Side-chain substitutions in a minibinder against a gene transfer agent protein

The target was a gene transfer agent protein from Sphingomonadales, or possibly one domain of it: MSDFVDLFTPSQDAVIAKLKAGVPPALGSVHQHVKQDTQPPFVMVGSIDAANEGSKGAQAENMTVELHFVTRGPSRAPLMALMHAARVCLEGAALEADGIAFQRPIYLGATVSNAGADGVTYAGISTFEFIAEPA

The starting design was a minibinder of 66 residues: QRLDGREILFEALANLMPQQVERLRRNKGASDRRRERVARQFRNVAAFILANFGEERFDEFMRRMQ

Predicted starting complex, target first:
Amino acid sequence: MSDFVDLFTPSQDAVIAKLKAGVPPALGSVHQHVKQDTQPPFVMVGSIDAANEGSKGAQAENMTVELHFVTRGPSRAPLMALMHAARVCLEGAALEADGIAFQRPIYLGATVSNAGADGVTYAGISTFEFIAEPA
Amino acid sequence: QRLDGREILFEALANLMPQQVERLRRNKGASDRRRERVARQFRNVAAFILANFGEERFDEFMRRMQ
């Protein structure tokens, strides 16, 4: 085992697993990556930031995870429903990854767009944070 | 094709970020925490676009932020 443990990969995987388990498929699909054939409605994991919260001999990092949401349709309501479903399943959830201890995620906030130039595409971003550390 | 998921994502983010920045600009009473959150979101989205869509798309995104 190295002196430091990768906390990015397990944080991303834990968030995706929780979203896949908690977001109804009818509201949107969950992705790590958006490909050419990926279709709205979807949520994807965007940026992950880590800030050192550790001390000598005790690695801990405050992970900040941004989620990107895209829907298409005649109204913004499905975007907001998808974003709410993601919040319900992540805020305060017990994240899990082998060898990693997580504090429960805190919801930091979100924003939603008006319709895009095509009149039907809506986007949102929400942000969560939690402390991760080797267990 | 006409429903390219990557193009849809780019356009969605490129529409969202200018709207969010304009909303912050109009809100003269916004807290420092809100201003920092928006600034962080902008930086993160810009970096994401550069990494996933390349310099040409990044330049287009930055032009929309003007």

The site was a face of the target formed by strands and their flanking loops. The binder's first helix ran from the target loop around Gln36, across Phe42, Met44 and Val70, to the stretch from Thr111 to Asn114. Its second helix lay near target Ser47, Asp49 and Glu66. Every structure and binding outcome described here was computed, and none came from an assay. Each variant was compared with the parent, meaning the best design up to that point, and all substitutions were in the binder.

With Arg6Lys/Gln19Ile, the complex was predicted to form less readily. In the first helix, Lys6 kept the arginine's contacts with target Val34 and Lys35 but missed Gln36. Gln19 had rested against target Ser113 and Asn114 and hydrogen-bonded to the Asn114 backbone, whereas Ile19 found no lasting partner. Binder Asn15 also lost its bond to that backbone. Loosening the hold on this loop was a plausible cause, although neither substitution was tested alone.

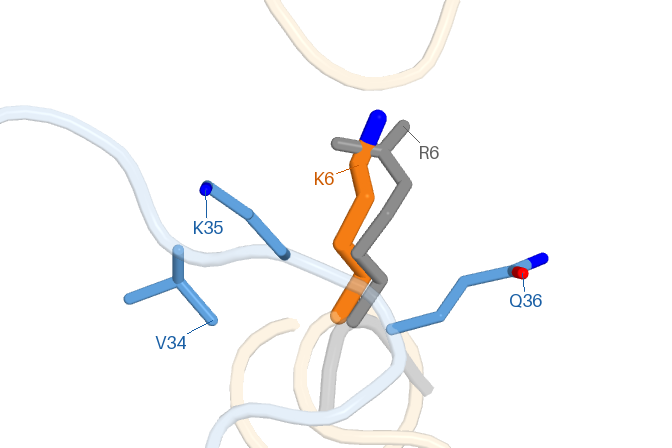
Arg6Lys beside target Val34, Lys35 and Gln36, with the old side chain gray, the new one orange and target residues blue. The close-ups each come from a single predicted structure, whose polar contacts are dashed; the discussion ignores those that don't recur across predictions.

For Ala12Ile, the predicted binding outlook was strongly negative. Ala12, in the first helix, had sat against target Val70, and with isoleucine there the binder could not be placed reliably on the target. The helix probably lay so close to the surface that a methyl group fitted where a larger, branched side chain did not.

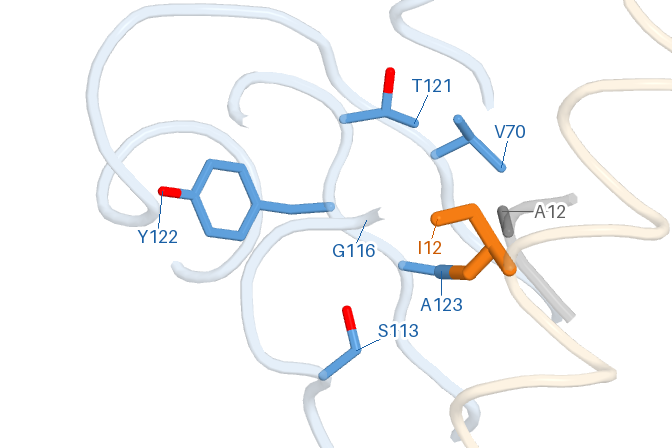
Ala12Ile among target residues including Val70, Ser113, Thr121 and Ala123.

On the prediction for Asp4Asn, binding was about the same. In the binder's opening loop, either side chain lay against target Gln36, which suggested that the negative charge mattered little. The parent was retained.

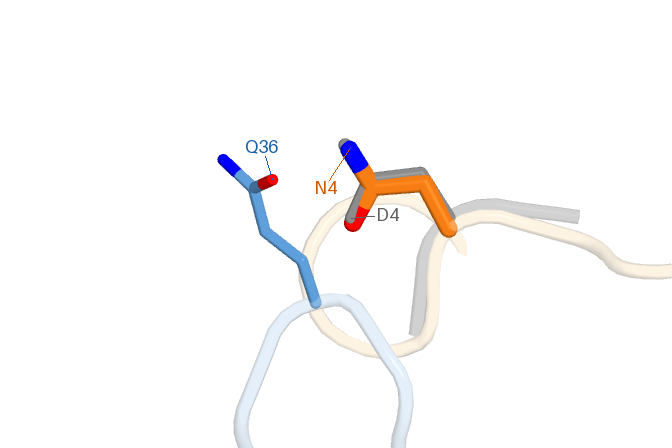
Asp4Asn next to target Gln36.

The Asn15Val variant underperformed the parent in predicted binding. From the first helix, Asn15 had hydrogen-bonded to the backbone of target Asn114. Valine, whose side chain cannot make such a bond, touched target Gly116 instead, and binder Leu16 lost contact with target Thr111. The new nonpolar contact seemed a poor exchange for the polar one.

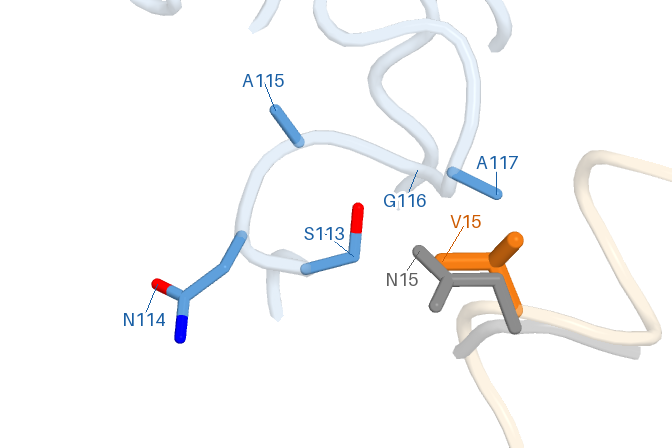
Asn15Val alongside target residues Ser113 to Ala117.

Against Asp4Ala/Leu13Ile, the parent was predicted to be much the better binder. Ala4 still met target Gln36, and Ile13 in the first helix still met target His68. Elsewhere, binder Gly5 gained a backbone hydrogen bond with target Thr38, while binder Asn15 lost its bond to target Asn114 and binder Gln19 no longer nestled against that residue. Isoleucine branches close to the backbone and may have shifted the helix, but the pairing left the cause open.

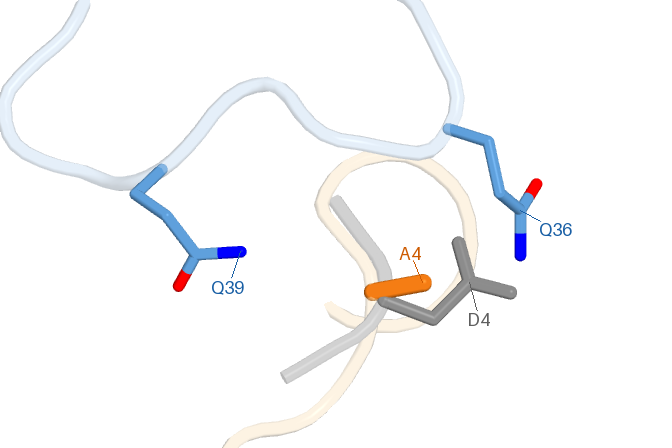
Asp4Ala near target Gln36 and Gln39.

Under Ala12Glu/Leu16Ala, computed affinity moved sharply downward. No dependable bound arrangement emerged. In the parent, Ala12 had faced target Val70, and Leu16, a helical turn away, had covered target Thr111 to Ser113 and Ala123 to Ile125. The variant put a larger, charged group into an apparently tight spot and also removed much of a hydrophobic anchor. Either change could have been damaging.

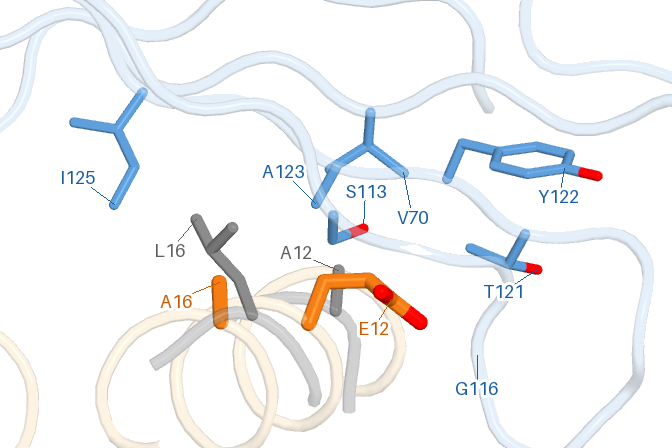
Ala12Glu/Leu16Ala with target residues including Val70, Ser113, Ala123 and Ile125.

When the binder underwent Leu3Lys, its complex was expected to form about as readily as before. This opening-loop residue gave up its contact with target Arg72 but kept its backbone hydrogen bond to target Gln39. A bond made by the main chain can survive a change of side chain, which may explain the tolerance. Leucine stayed in the parent.

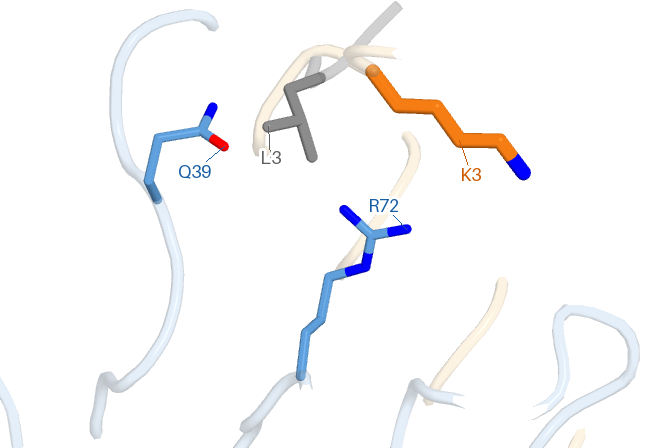
Leu3Lys beside target Gln39 and Arg72.

The modelled binding outlook for Asp4Ser/Asn15His was negative. Ser4 added a hydrogen bond to target Gln36, and binder Gly5 added one to target Thr38. His15 preserved the bond to the target Asn114 backbone, bonded to that of Ala115 and leaned on Ala115 and Gly116, although binder Gln19 fitted less closely against target Asn114. These contacts did not explain the result, and they showed that extra hydrogen bonds need not improve a prediction.

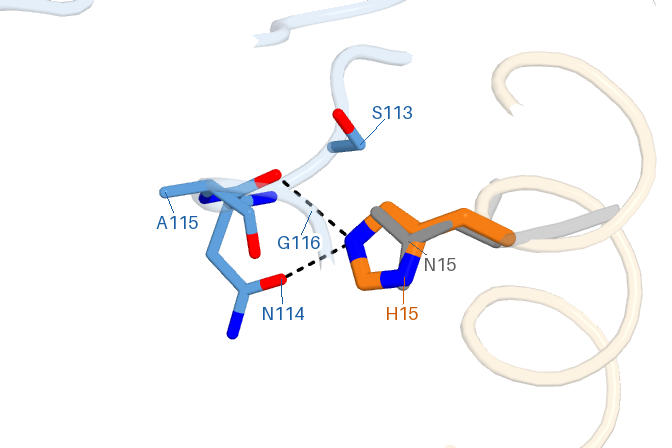
Asn15His alongside target Ser113, Asn114, Ala115 and Gly116.

Gln20Thr was predicted to make binding stronger. Gln20, in the first helix, had simply rested against target Thr111, while threonine kept that contact and added a hydrogen bond. Binder Arg23 also ceased to sit close to target Arg76, another positive charge. A short side chain loses little freedom when fixed at an interface, and this or the eased repulsion may have helped. The variant became the parent.

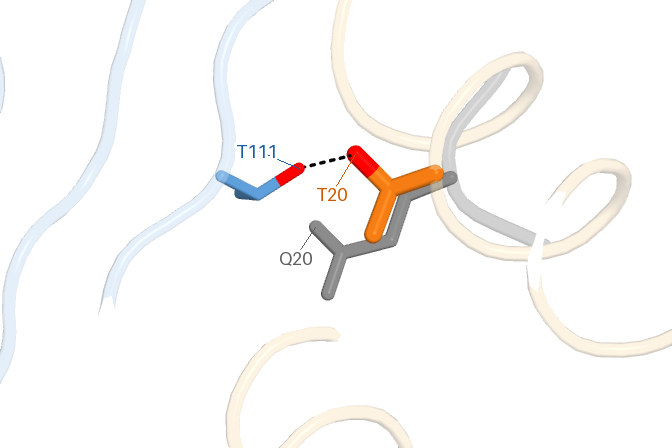
Gln20Thr next to target Thr111.

The Arg2Pro/Thr20Gln variant fell short of the new parent in computed binding. Neither arginine nor proline at loop position 2 held a lasting target contact. The restored glutamine hydrogen-bonded to target Thr111 and the Val112 backbone, so a bond to Thr111 could not by itself account for threonine's advantage. Binder Arg23 again approached target Arg76, consistent with the repulsion argument, though proline may have had a cost of its own.

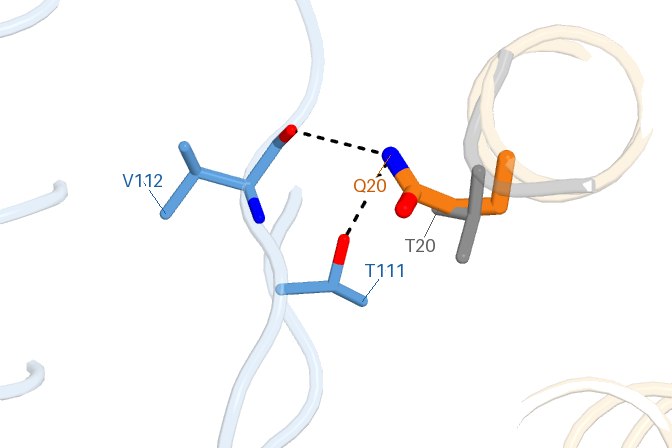
Thr20Gln beside target Thr111 and Val112.

With Leu16Phe/Asn44Gln in place, the parent was expected to remain the better binder. Phe16 covered the same target patch as leucine. In the second helix, Gln44 kept the hydrogen bonds to target Ser47 and Asp49 but lost the one to Glu66. New contacts appeared elsewhere, yet binder Asn15 and Thr20 lost their bonds to target Asn114 and Thr111, respectively. Both replacements were larger and may have disturbed a close fit.

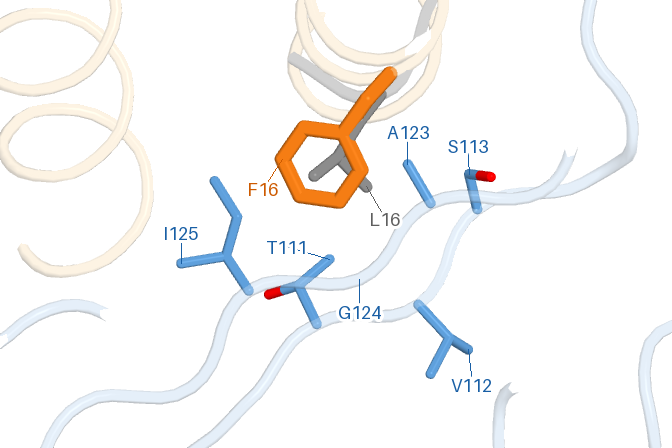
Leu16Phe against target Thr111 to Ser113 and Ala123 to Ile125.

Under Asp4Ser/Leu9Met, predicted affinity fell steeply. Leu9, in the first helix, had filled a hydrophobic patch of target Val34, Phe42 and Met44. Methionine reached target His68 and left Val34, which binder Arg6 also released. Ser4 again bonded to target Gln36. A slender, flexible methionine probably filled the patch less well, but serine had also appeared in an earlier unfavorable pair and could not be excluded as a cause.

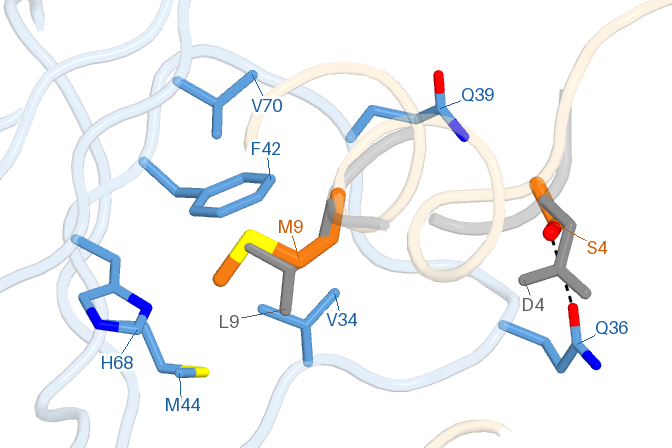
Asp4Ser/Leu9Met with target residues including Val34, Gln36, Phe42, Met44 and His68.

After Leu3Asp, the complex was predicted to form about as readily as the parent's. Aspartate kept the backbone bond to target Gln39 and added a salt bridge with target Arg72. Charged groups must shed water to pair, which may have offset the attraction. The substitution was not carried forward.

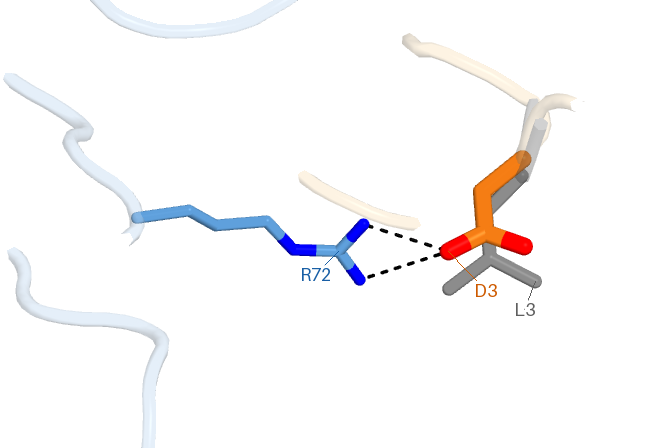
Leu3Asp near target Arg72.

For Arg26Thr/Gln41Leu, the computed binding outlook was positive. Position 26, in the first helix, had no persistent target contact before or after. In the second helix, Gln41 had only grazed target Glu66, Thr111, Ile125 and Thr127, whereas leucine settled against Glu66 and Ile125. Better nonpolar packing was the likeliest explanation, though an indirect contribution from Thr26 remained possible. Both substitutions passed into the new parent.

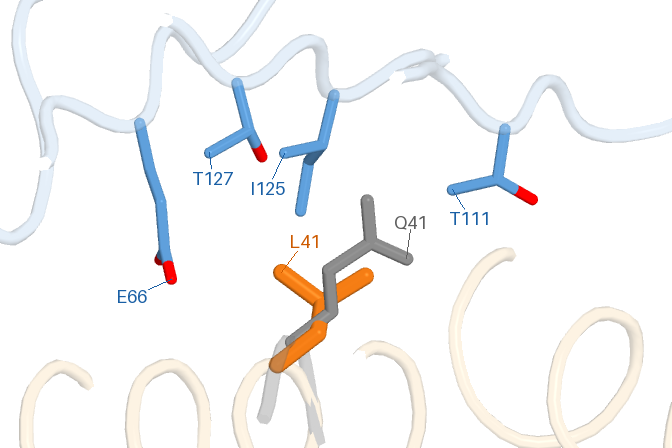
Gln41Leu among target Glu66, Thr111, Ile125 and Thr127.

Set against Asp4His/Asn44Leu, the parent was by far the better binder in the prediction. His4 stayed against target Gln36. Leu44 kept the backbone bond to target Ser47 but could only lie against Asp49 and Glu66, to which asparagine had hydrogen-bonded. Binder Arg40 and Leu41 also lost their packing against those acidic residues. Covering carboxylates without offering them a hydrogen-bond donor is usually costly and probably contributed here, although histidine's share was unknown.

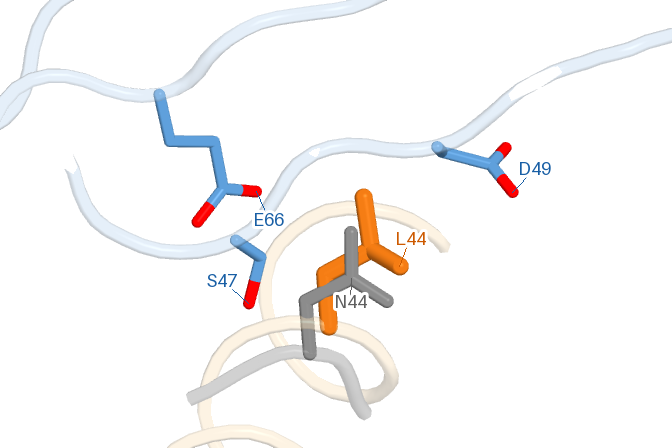
Asn44Leu beside target Ser47, Asp49 and Glu66.

Under Glu36Ala, modelled affinity hardly moved. Neither residue at this second-helix position engaged the target consistently, so there was presumably little to gain or lose. The parent kept its glutamate.

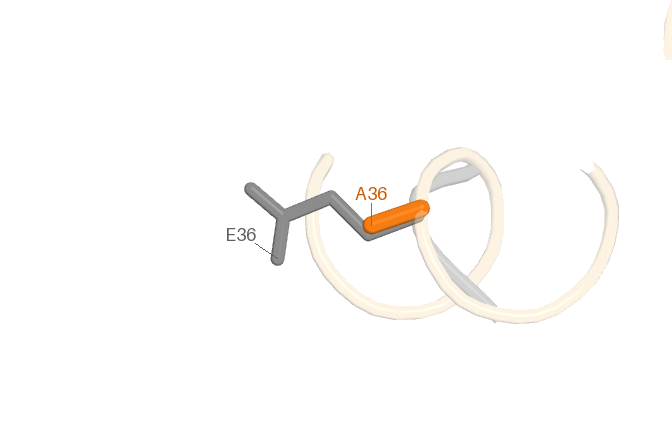
Glu36Ala, with no target residue close enough to be drawn.

With Arg2His/Phe48Ile, the complex was expected to form less readily. Loop position 2 only brushed the target in either form. Phe48, in the second helix, had lain against target Met44 and His68, while isoleucine met Gly46 instead. Binder Leu13 lost contact with target Ile125, and binder Asn44 lost its backbone bond to target Ser47. The aromatic ring's reach may have helped seat both helices, though its effect was not isolated.

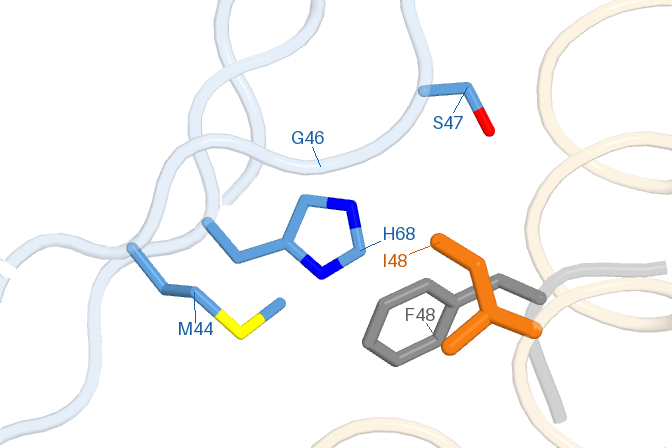
Phe48Ile near target Met44, Gly46, Ser47 and His68.

The best design overall carried Gln20Thr/Arg26Thr/Gln41Leu. It was predicted to bind far better than the starting design, and its interface was modelled with confidence.

Its sequence was: QRLDGREILFEALANLMPQTVERLRTNKGASDRRRERVARLFRNVAAFILANFGEERFDEFMRRMQ

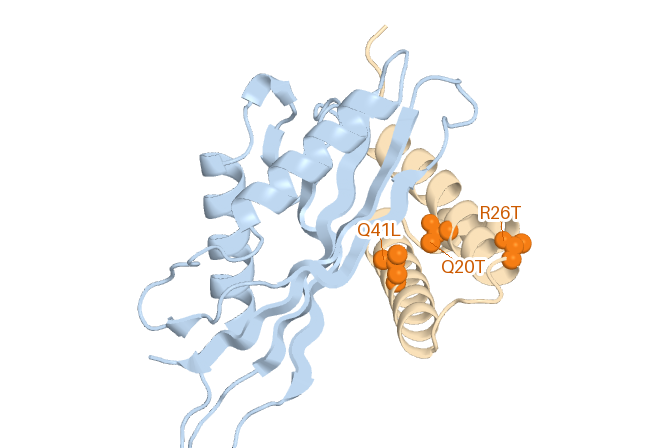
The whole final complex, with the target pale blue, the binder pale orange and the side chains that differ from the start as orange spheres.

Taken together, the predictions favored a binder with a closely fitted nonpolar center. That meant a small Ala12 over target Val70, with leucines at binder positions 9, 13, 16 and 41 and an aromatic Phe48 covering the target surface from Val34 and Phe42 through Met44 and His68 to Ile125. Around that center they favored polar side chains matched to their partners: binder Asn15 and Gln19 for the target Asn114 backbone, binder Thr20 for target Thr111, and binder Asn44 for target Asp49 and Glu66. Binder Arg40 also paired with target Asp49 in the final model. The preferences at binder positions 12, 15 and 20 rested on single substitutions, while the others were inferred from pairs.

Single changes at binder positions 3, 4 and 36 made little predicted difference, even when a salt bridge appeared. The predictions argued against adding bulk at position 12 and, less directly, against reshaping the central leucines or the phenylalanine. They also disfavored nonpolar side chains where the target's loop backbone or acidic groups called for a hydrogen bond.